# A minibinder against an acyltransferase catalytic domain

The target was the catalytic domain of a 2-oxoacid dehydrogenase acyltransferase from Acetobacteraceae. Its binding site spanned helices, strands and loops, mixing hydrophobic patches with many arginines.

Target sequence: MTDDFTTQPWPKLRDVVLDMLSLARPLTCHGAMEADLTEALALIRARRRQDRQPVSLHAFLLHALAHAAAECPEVLTFRHGSRLVTFRDADVATVVDRRQPDGTRLPMGLTIRAAQTKTVMQIHDELRAAIRGDLTSTAEVKRRRMLGRLPKFLRKLILRRIARDPHLLRRVQGTIGLTSLQRPGLDFPFIAFPPNVFTITVAVGGITRRPCPEGGPPRHVVLLGGAMDHAVLDGAALARFSVALQRRIASAEGLR

Starting binder, 63 residues: MFDNFFLSYWYYYMSDFLDELSEERTGYSIEDFEKFASKKKDDGFDFLFSSDPALYYLEMKEN

The predicted pose of the binder on its target:
């Protein structure tokens, strides 16, 4: 190499990523914590083995998130101009990987509405239906198709409006975000923080196996990350929400 | 088709990294795991991979 640097054209596909990331809230702060999954995993395994009723860990975590949010309404509070809007329901926006007929995988957004009013099994069934079902007739899929037919600048304008108007955001996406970073073999402390358009989005990271200090069976610990709008959510509210979420996960509430 | 849900688009971008990390740690690609899951449809293993791939891997190793 004759120069002390190289150049290449900007990959135009990256412009799409930047357009979406630019919609994230500008005052985002990040935090991470651990939660004990030992009891929840034991109950999930027991249900599968004894009752032949598979239960999704993702559904359990979504349930715990929704209930923690319901008892800490600040995480469902959004700025709208000169006002604050607090939504009653934890409409949990999440992502499912759906296999296409051609064998490729397609991540799709899915919102579990009023999730704090649903059992873990009801949430599980909604996730299962989304992964297996035909979504082409839902209002959400139809809305996506219409947006895809618009000129790029108009689509960006609409998406910015959806991201910045909490009533539109709730209708189209939800009121709180949950995403899982799970893959086979991610059994170490791992977390990444998503861009955030909600007051808070929680990411589920690596699940590690740890020795129990008292010599009992190993503990299973999950790393949870939060991306949050610090303009709306203060430290005291975040702390209450975090403790509520951690407690509900550790107690395996909803699985008993 | 336009895929511009905020969270799902970031997740799509992260998938390459996560899939590569998984392959480096397990020795199997995501496609390999999909084949394994399709052969073991009893007890909901195929759904478990789609929903909870890390838990699927743990169950696969223990069985």
């Amino acid at each position: 190499m004759t120069d002390d640097f190289t150049t290449q054209p900007w990959p135009k596909l990256r412009d799409v990523v930047l357009d979406m990331l630019s919609l994230a809230r500008p005052l985002t702060c990040h935090g991470a914590m651990e939660a004990d999954l030992t009891e929840a995993l034991a109950l999930i395994r027991a249900r599968r083995r004894q009752d032949r009723q598979p239960v999704s860990l993702h559904a359990f975590l979504l349930h715990a998130l929704a209930h923690a949010a319901a008892e800490c309404p600040e995480v469902l509070t959004f700025r709208h101009g000169s006002r604050l809007v607090t939504f009653r329901d934890a409409d949990v926006a999440t992502v499912v990987d759906r296999r296409q007929p051609d064998g490729t995988r397609l991540p799709m957004g899915l919102t579990i509405r009023a999730a704090q009013t649903k059992t873990v099994m009801q949430i599980h069934d909604e996730l299962r239906a989304a992964i297996r079902g035909d979504l082409t007739s839902t209002a959400e899929v139809k809305r996506r198709r219409m947006l895809g037919r618009l000129p790029k600048f108009l689509r960006k304008l609409i998406l910015r409006r959806i991201a910045r108007d909490p009533h539109l955001l709730r209708r189209v996406q939800g009121t709180i975000g949950l995403t899982s970073l799970q893959r086979p073999g991610l059994d170490f402390p791992f977390i990444a923080f998503p861009p955030n358009v909600f007051t808070i989005t929680v990411a589920v990271g690596g699940i590690t196996r740890r020795p129990c200090p008292e010599g009992g069976p190993p503990r299973h610990v999950v790393l949870l990350g939060g991306a949050m709008d610090h303009a709306v959510l203060d430290g005291a509210a975040l702390a209450r929400f975090s403790v509520a979420l951690q407690r509900r996960i550790a107690s395996a509430e909803g699985l008993r | 088709m336009f895929d511009n849900f905020f969270l799902s688009y970031w997740y799509y971008y992260m998938s390459d990294f996560l899939d590569e990390l998984s392959e480096e740690r397990t020795g199997y690609s995501i496609e390999d795991f999909e084949k394994f899951a399709s052969k073991k449809k009893d007890d909901g293993f195929d759904f478990l991979f789609s929903s909870d791939p890390a838990l699927y891997y743990l169950e696969m190793k223990e069985n």

All structures and outcomes here were predicted by computation, and none came from an assay. In each round, a script edited the best design so far, called the parent.

## Helix 1 and the loop before it

In round 1, D3V, applied to the starting binder, yielded predicted binding about equal to the parent's. Binder Asp3 had only grazed target Arg144, and valine packed against it. The closer contact brought no evident benefit, so the parent stayed.

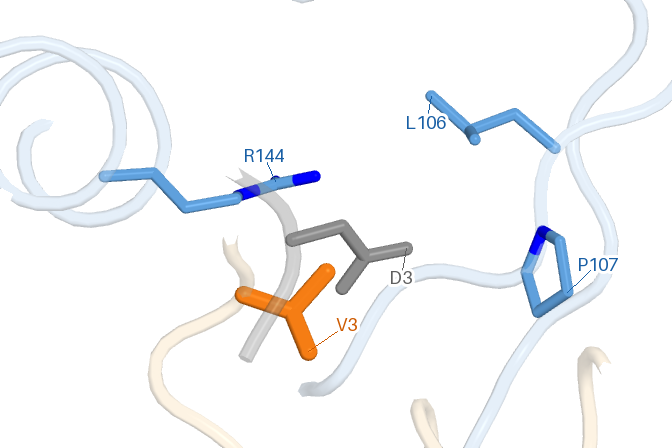
D3V, with the old side chain in gray, the new one in orange, and target Leu106, Pro107 and Arg144 in blue. Only one of the repeated predictions is pictured each time, with dashes for its possible hydrogen bonds; the discussion ignores those that don't recur across predictions.

The outcome of F17Y in round 2 was a complex of roughly unchanged predicted stability. Either ring rested on target Phe190, suggesting that the added hydroxyl contributed little. The edit was not kept.

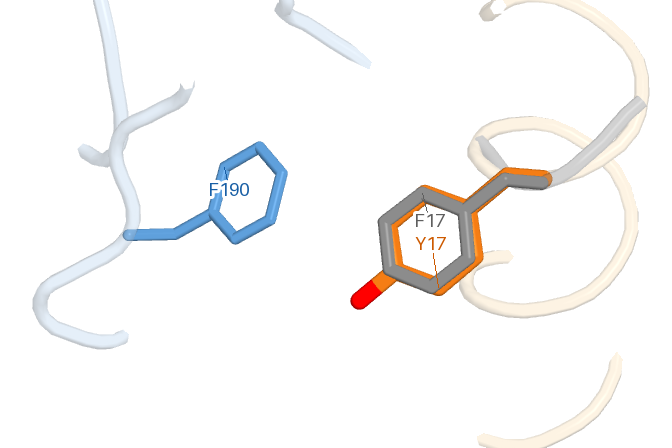
F17Y beside target Phe190.

The short version for round 3, D3N/L18E/I30T/E59F, was far worse predicted binding. The variant could not be placed reliably, leaving only the parent's contacts as clues. Binder Leu18 had packed against target Leu181, Arg183 and Phe190, and Glu59 in helix 3 had formed salt bridges with target Arg45, Arg48 and Arg49. Binder Asp3 and Ile30 had been peripheral. Burying a charge or losing those bridges could have been costly, but the effects were not separable.

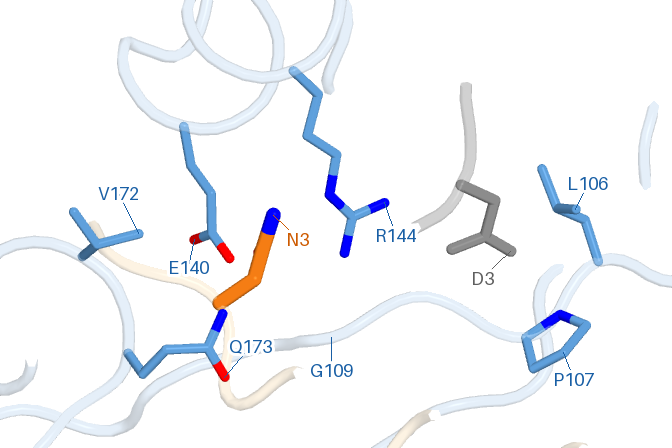
D3N laid onto the parent's pose, near target Gly109, Glu140, Arg144 and Gln173.

For the D3S variant of round 4, modelled binding probably persisted unchanged. Serine hydrogen-bonded to target Glu140 and the Gly109 backbone, where aspartate had merely brushed target Arg144. New hydrogen bonds often just replace bonds to water, which may explain why the parent was not displaced.

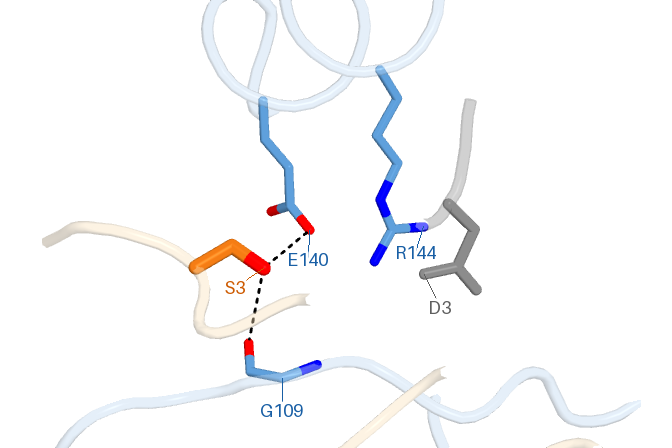
D3S near target Gly109, Glu140 and Arg144, with the parent laid onto the new pose.

The verdict on F5Y/Y11M/L21D/E59S in round 5 was greatly reduced predicted binding, with no dependable structure for the complex. In helix 1, Phe5 had touched target Gln173, and Leu21 had covered target Leu186 and Phe188. Binder Tyr11 had packed against target Val95, Asp97 and Pro107 while hydrogen-bonding to Asp97 and Arg183. Methionine lacks that hydroxyl, aspartate suits a greasy patch poorly, and serine lacks the charge of binder Glu59, so several edits could have contributed.

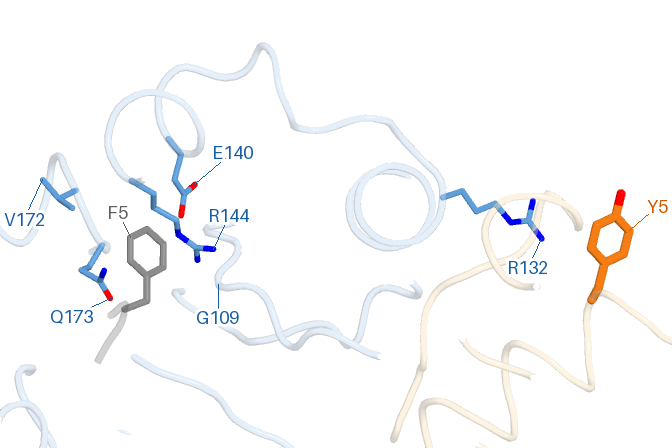
F5Y laid onto the parent's pose, near target Arg144, Val172 and Gln173.

## Along helix 1 and across to helix 3

With L7F/D46P/F49L/D52V in place in round 6, the binder was expected to bind worse. Binder Phe7 reached target Thr94, Val95 and Phe198, and Leu49 met target Leu127 and Ile131. However, proline removed the salt bridge from binder Asp46 to target Arg132. Valine, now against target Leu41, lacked the hydrogen bonds from binder Asp52 to target Ser56 and the Leu57 and His58 backbone. The polar losses may have outweighed the new packing.

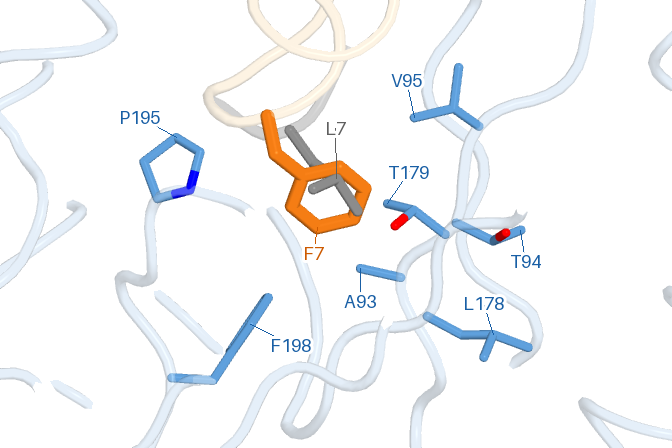
L7F among target Ala93, Thr94, Val95, Thr179 and Phe198.

In round 7, R25M yielded a binder predicted to match the parent, and it was not adopted. Arg25, late in helix 1, had a salt bridge to target Asp187 and a hydrogen bond to the target's Gly185 backbone. Methionine simply lay against target Gly185 and Phe188, so packing appeared to serve about as well here.

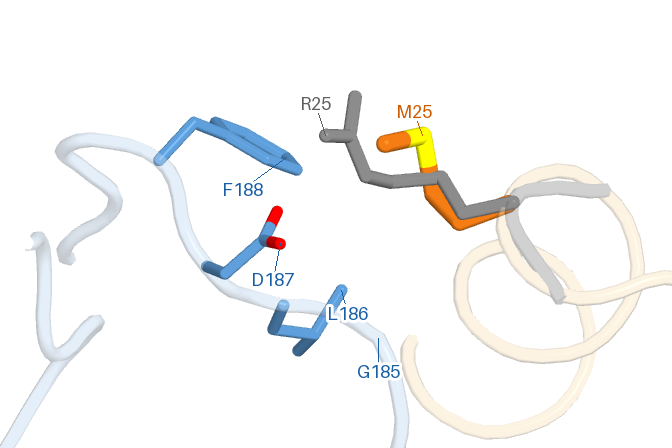
R25M beside target Gly185, Leu186, Asp187 and Phe188.

The outcome of M14R in round 8 was a strongly destabilized complex in the prediction. Met14 in helix 1 had made only glancing contact with target Ala192, and the variant had no trustworthy placement, so the contacts did not explain the loss. A long, positive side chain may have been hard to accommodate near target Arg183.

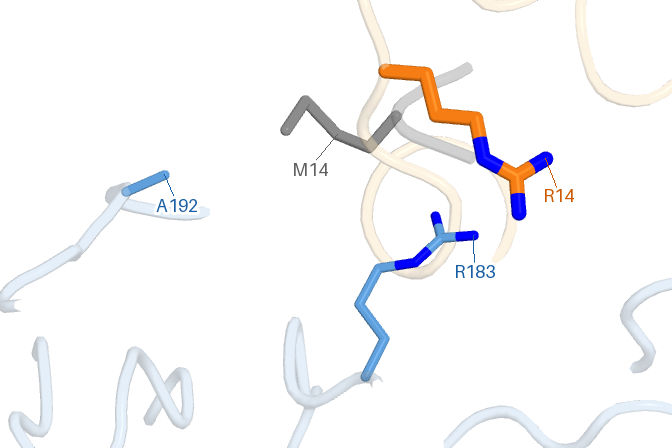
M14R near target Arg183 and Ala192.

In short, S51H in round 9 likely made no difference to predicted binding. Ser51 in helix 3 had hydrogen-bonded to target Ser56, whereas histidine packed against target Ser56, Arg128 and Ile131. Binder Phe47 and Ser50 lost contacts on that same patch, suggesting an even trade. The parent stayed.

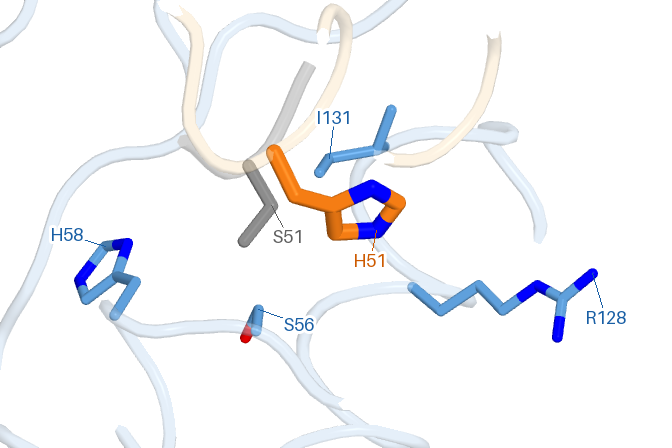
S51H among target Ser56, His58, Arg128 and Ile131.

For the W10F variant of round 10, predicted binding improved. Trp10 in helix 1 had sat among target Thr179, Leu181, Ala192, Phe193, Pro194 and Pro195, and phenylalanine retained all but Thr179 and Ala192. The smaller ring, lacking a polar NH, may have fitted this largely nonpolar pocket more comfortably. Distant contacts also changed, with binder Phe49 reaching target Ser56. This variant became the parent.

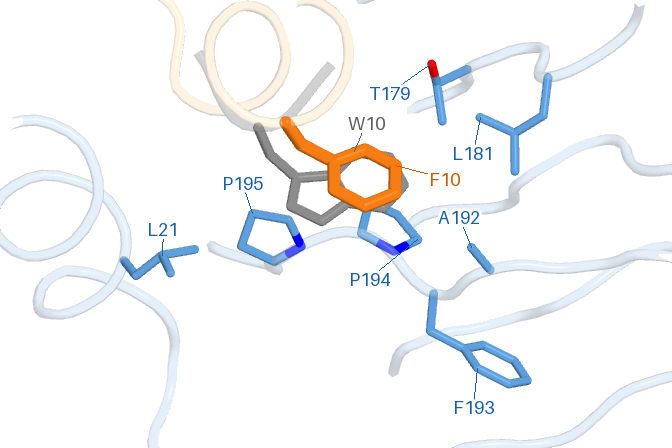
W10F among target Thr179, Leu181, Ala192, Phe193, Pro194 and Pro195.

## Helix 3 and the loop leading into it

The verdict on L21F/L48H/Y57R/K61R in round 11 was reduced predicted binding. Binder Phe21 added contact with target Phe188, but the binder shifted. Its loop residue Leu48 had lain against target Arg128, Ile131 and Arg132, while histidine only skimmed target Ser56 and Leu57. In helix 3, neither new arginine held a steady contact, whereas Tyr57 had covered target Pro184 and Gly185 and Lys61 had paired with target Asp187. No single edit could be blamed.

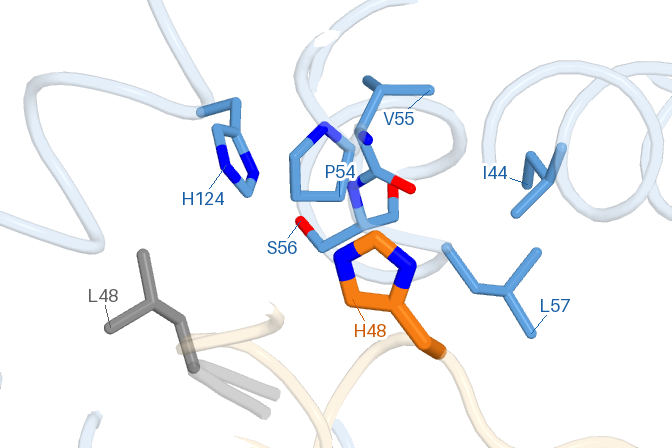
L48H near target Pro54, Ser56, Leu57 and His124, with the parent laid onto the new pose.

With L48D in place in round 12, the binder plausibly bound better, as modelled. Aspartate exchanged leucine's packing for salt bridges to target Arg99 and Arg132, plus a hydrogen bond from its backbone to target Arg105. Binder Asp46 also regained its bridge to target Arg132. An acidic loop seemed to complement these arginines, and the edit was carried forward with W10F.

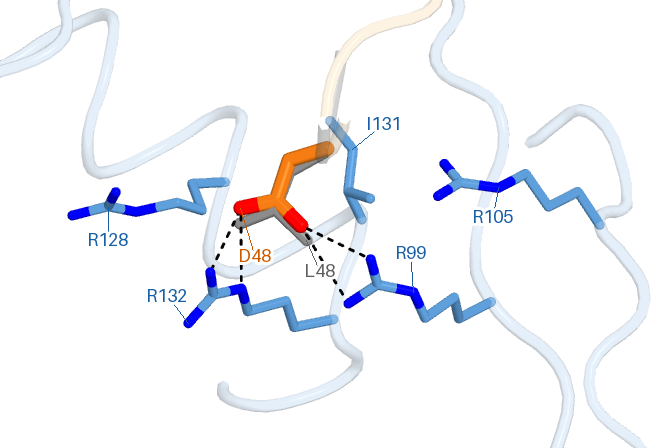
L48D among target Arg99, Arg105, Arg128, Ile131 and Arg132.

In round 13, G44I, applied to this new parent, yielded a binder predicted to be looser. Binder Gly44 had scarcely reached target Arg48, while isoleucine packed against target Arg48 and Pro54. Far away, binder Phe10 and Met14 lost contact with target Ala192. Glycine permits backbone shapes that isoleucine resists, so the loop may have needed that freedom.

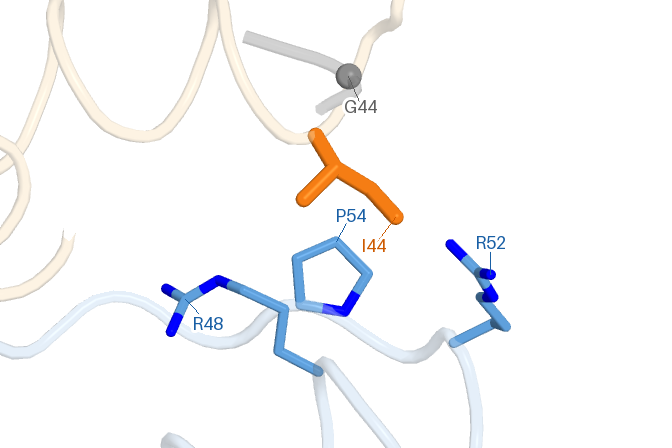
G44I near target Arg48, Arg52 and Pro54, with the parent laid onto the new pose.

The outcome of P53L in round 14 was essentially unchanged computed stability of the complex. Proline and leucine, early in helix 3, both leaned on target Pro184, which apparently accepted either nonpolar partner. The parent was retained.

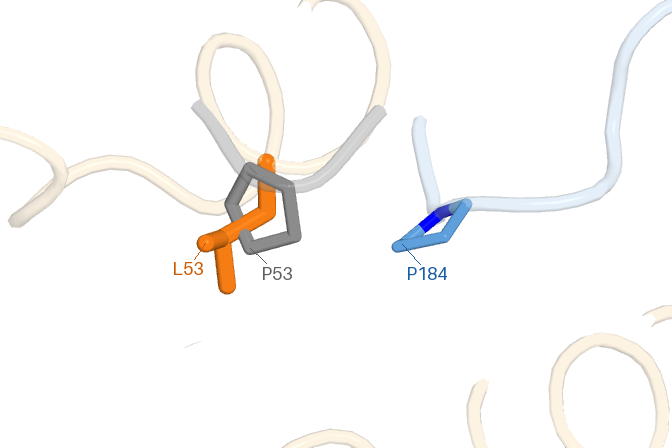
P53L beside target Pro184.

## Helix 1 and the connecting loop together

The short version for round 15, S8A/S15E/F47P/P53L, was better predicted binding. Binder Glu15 traded serine's hydrogen bond to target Arg183 for a salt bridge to target Arg105, despite approaching the target's like-charged Asp97. Binder Ala8 gave up a hydrogen bond to the target's Gly109 backbone, Pro47 lost a backbone bond to target Arg105, and Leu53 stayed on target Pro184.

The new bridge, alanine's preference for helices or a loop stiffened by proline might each have helped. Only P53L had been tried alone, without clear effect, so the credit belonged to the set. All four edits entered the parent.

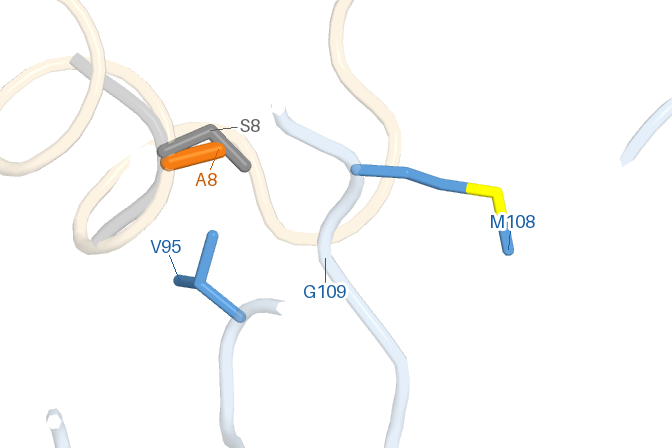
S8A near target Val95, Met108 and Gly109.

For the A8S/E15S/F33L/F49S variant of round 16, predicted binding deteriorated. The restored serines recovered their hydrogen bonds, at the cost of the bridge from binder Glu15 to target Arg105. Leu33 in helix 2 kept phenylalanine's contact with target Pro184. Binder Phe49 had nestled among target Ser56, His124, Leu127, Arg128 and Ile131, whereas serine hardly reached Ile131. Emptying that pocket was a plausible cause, though not an isolated one, and the parent stood.

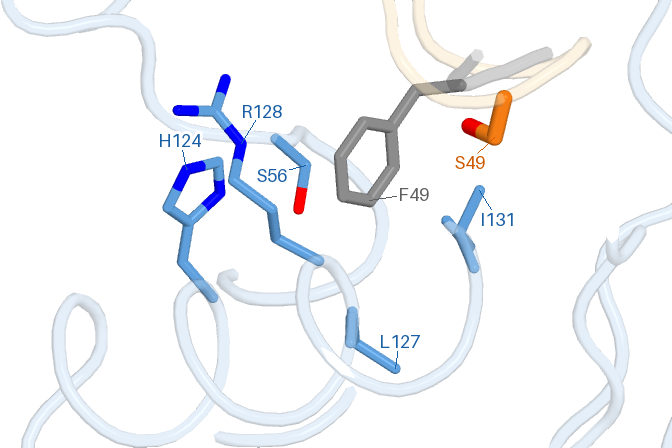
F49S among target Ser56, His124, Leu127, Arg128 and Ile131.

## The whole interface

The best design came from round 15 and carried S8A/W10F/S15E/F47P/L48D/P53L. Its predicted binding was far better than the starting binder's, and its interface was modelled with confidence.

Final sequence: MFDNFFLAYFYYYMEDFLDELSEERTGYSIEDFEKFASKKKDDGFDPDFSSDLALYYLEMKEN

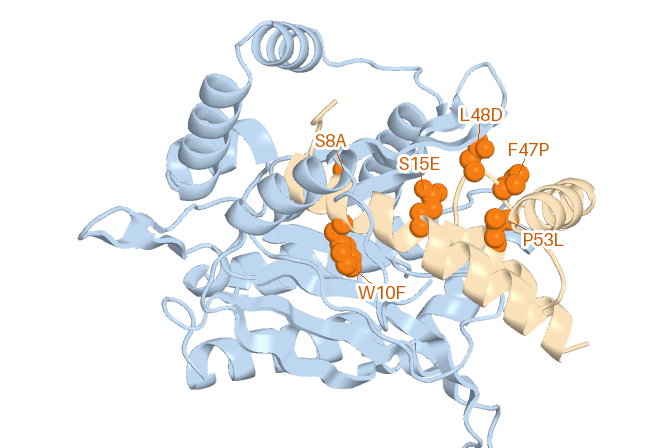
The final complex, with the target in pale blue, the binder in pale orange, and side chains that differ from the start as orange spheres.

The predictions favored a binder with a hydrophobic face on helix 1 and acids facing the target's arginines. The clearest evidence supported phenylalanine over tryptophan at binder position 10 and aspartate over leucine at 48. Binder Ala8, Glu15, Pro47 and Leu53 were favored only as a group.

Combined edits suggested, less firmly, keeping the binder's aromatic Tyr11, Phe49 and Tyr57, its nonpolar Leu18 and Leu21, and its acidic Glu59. Binder positions 3, 17, 25, 51 and 53 tolerated the single edits tried. The predictions disfavored arginine in place of binder Met14 and isoleucine in place of Gly44, although neither original residue had made much contact when first modelled. They also disfavored combinations that put acids on the hydrophobic face while removing the binder's Glu59.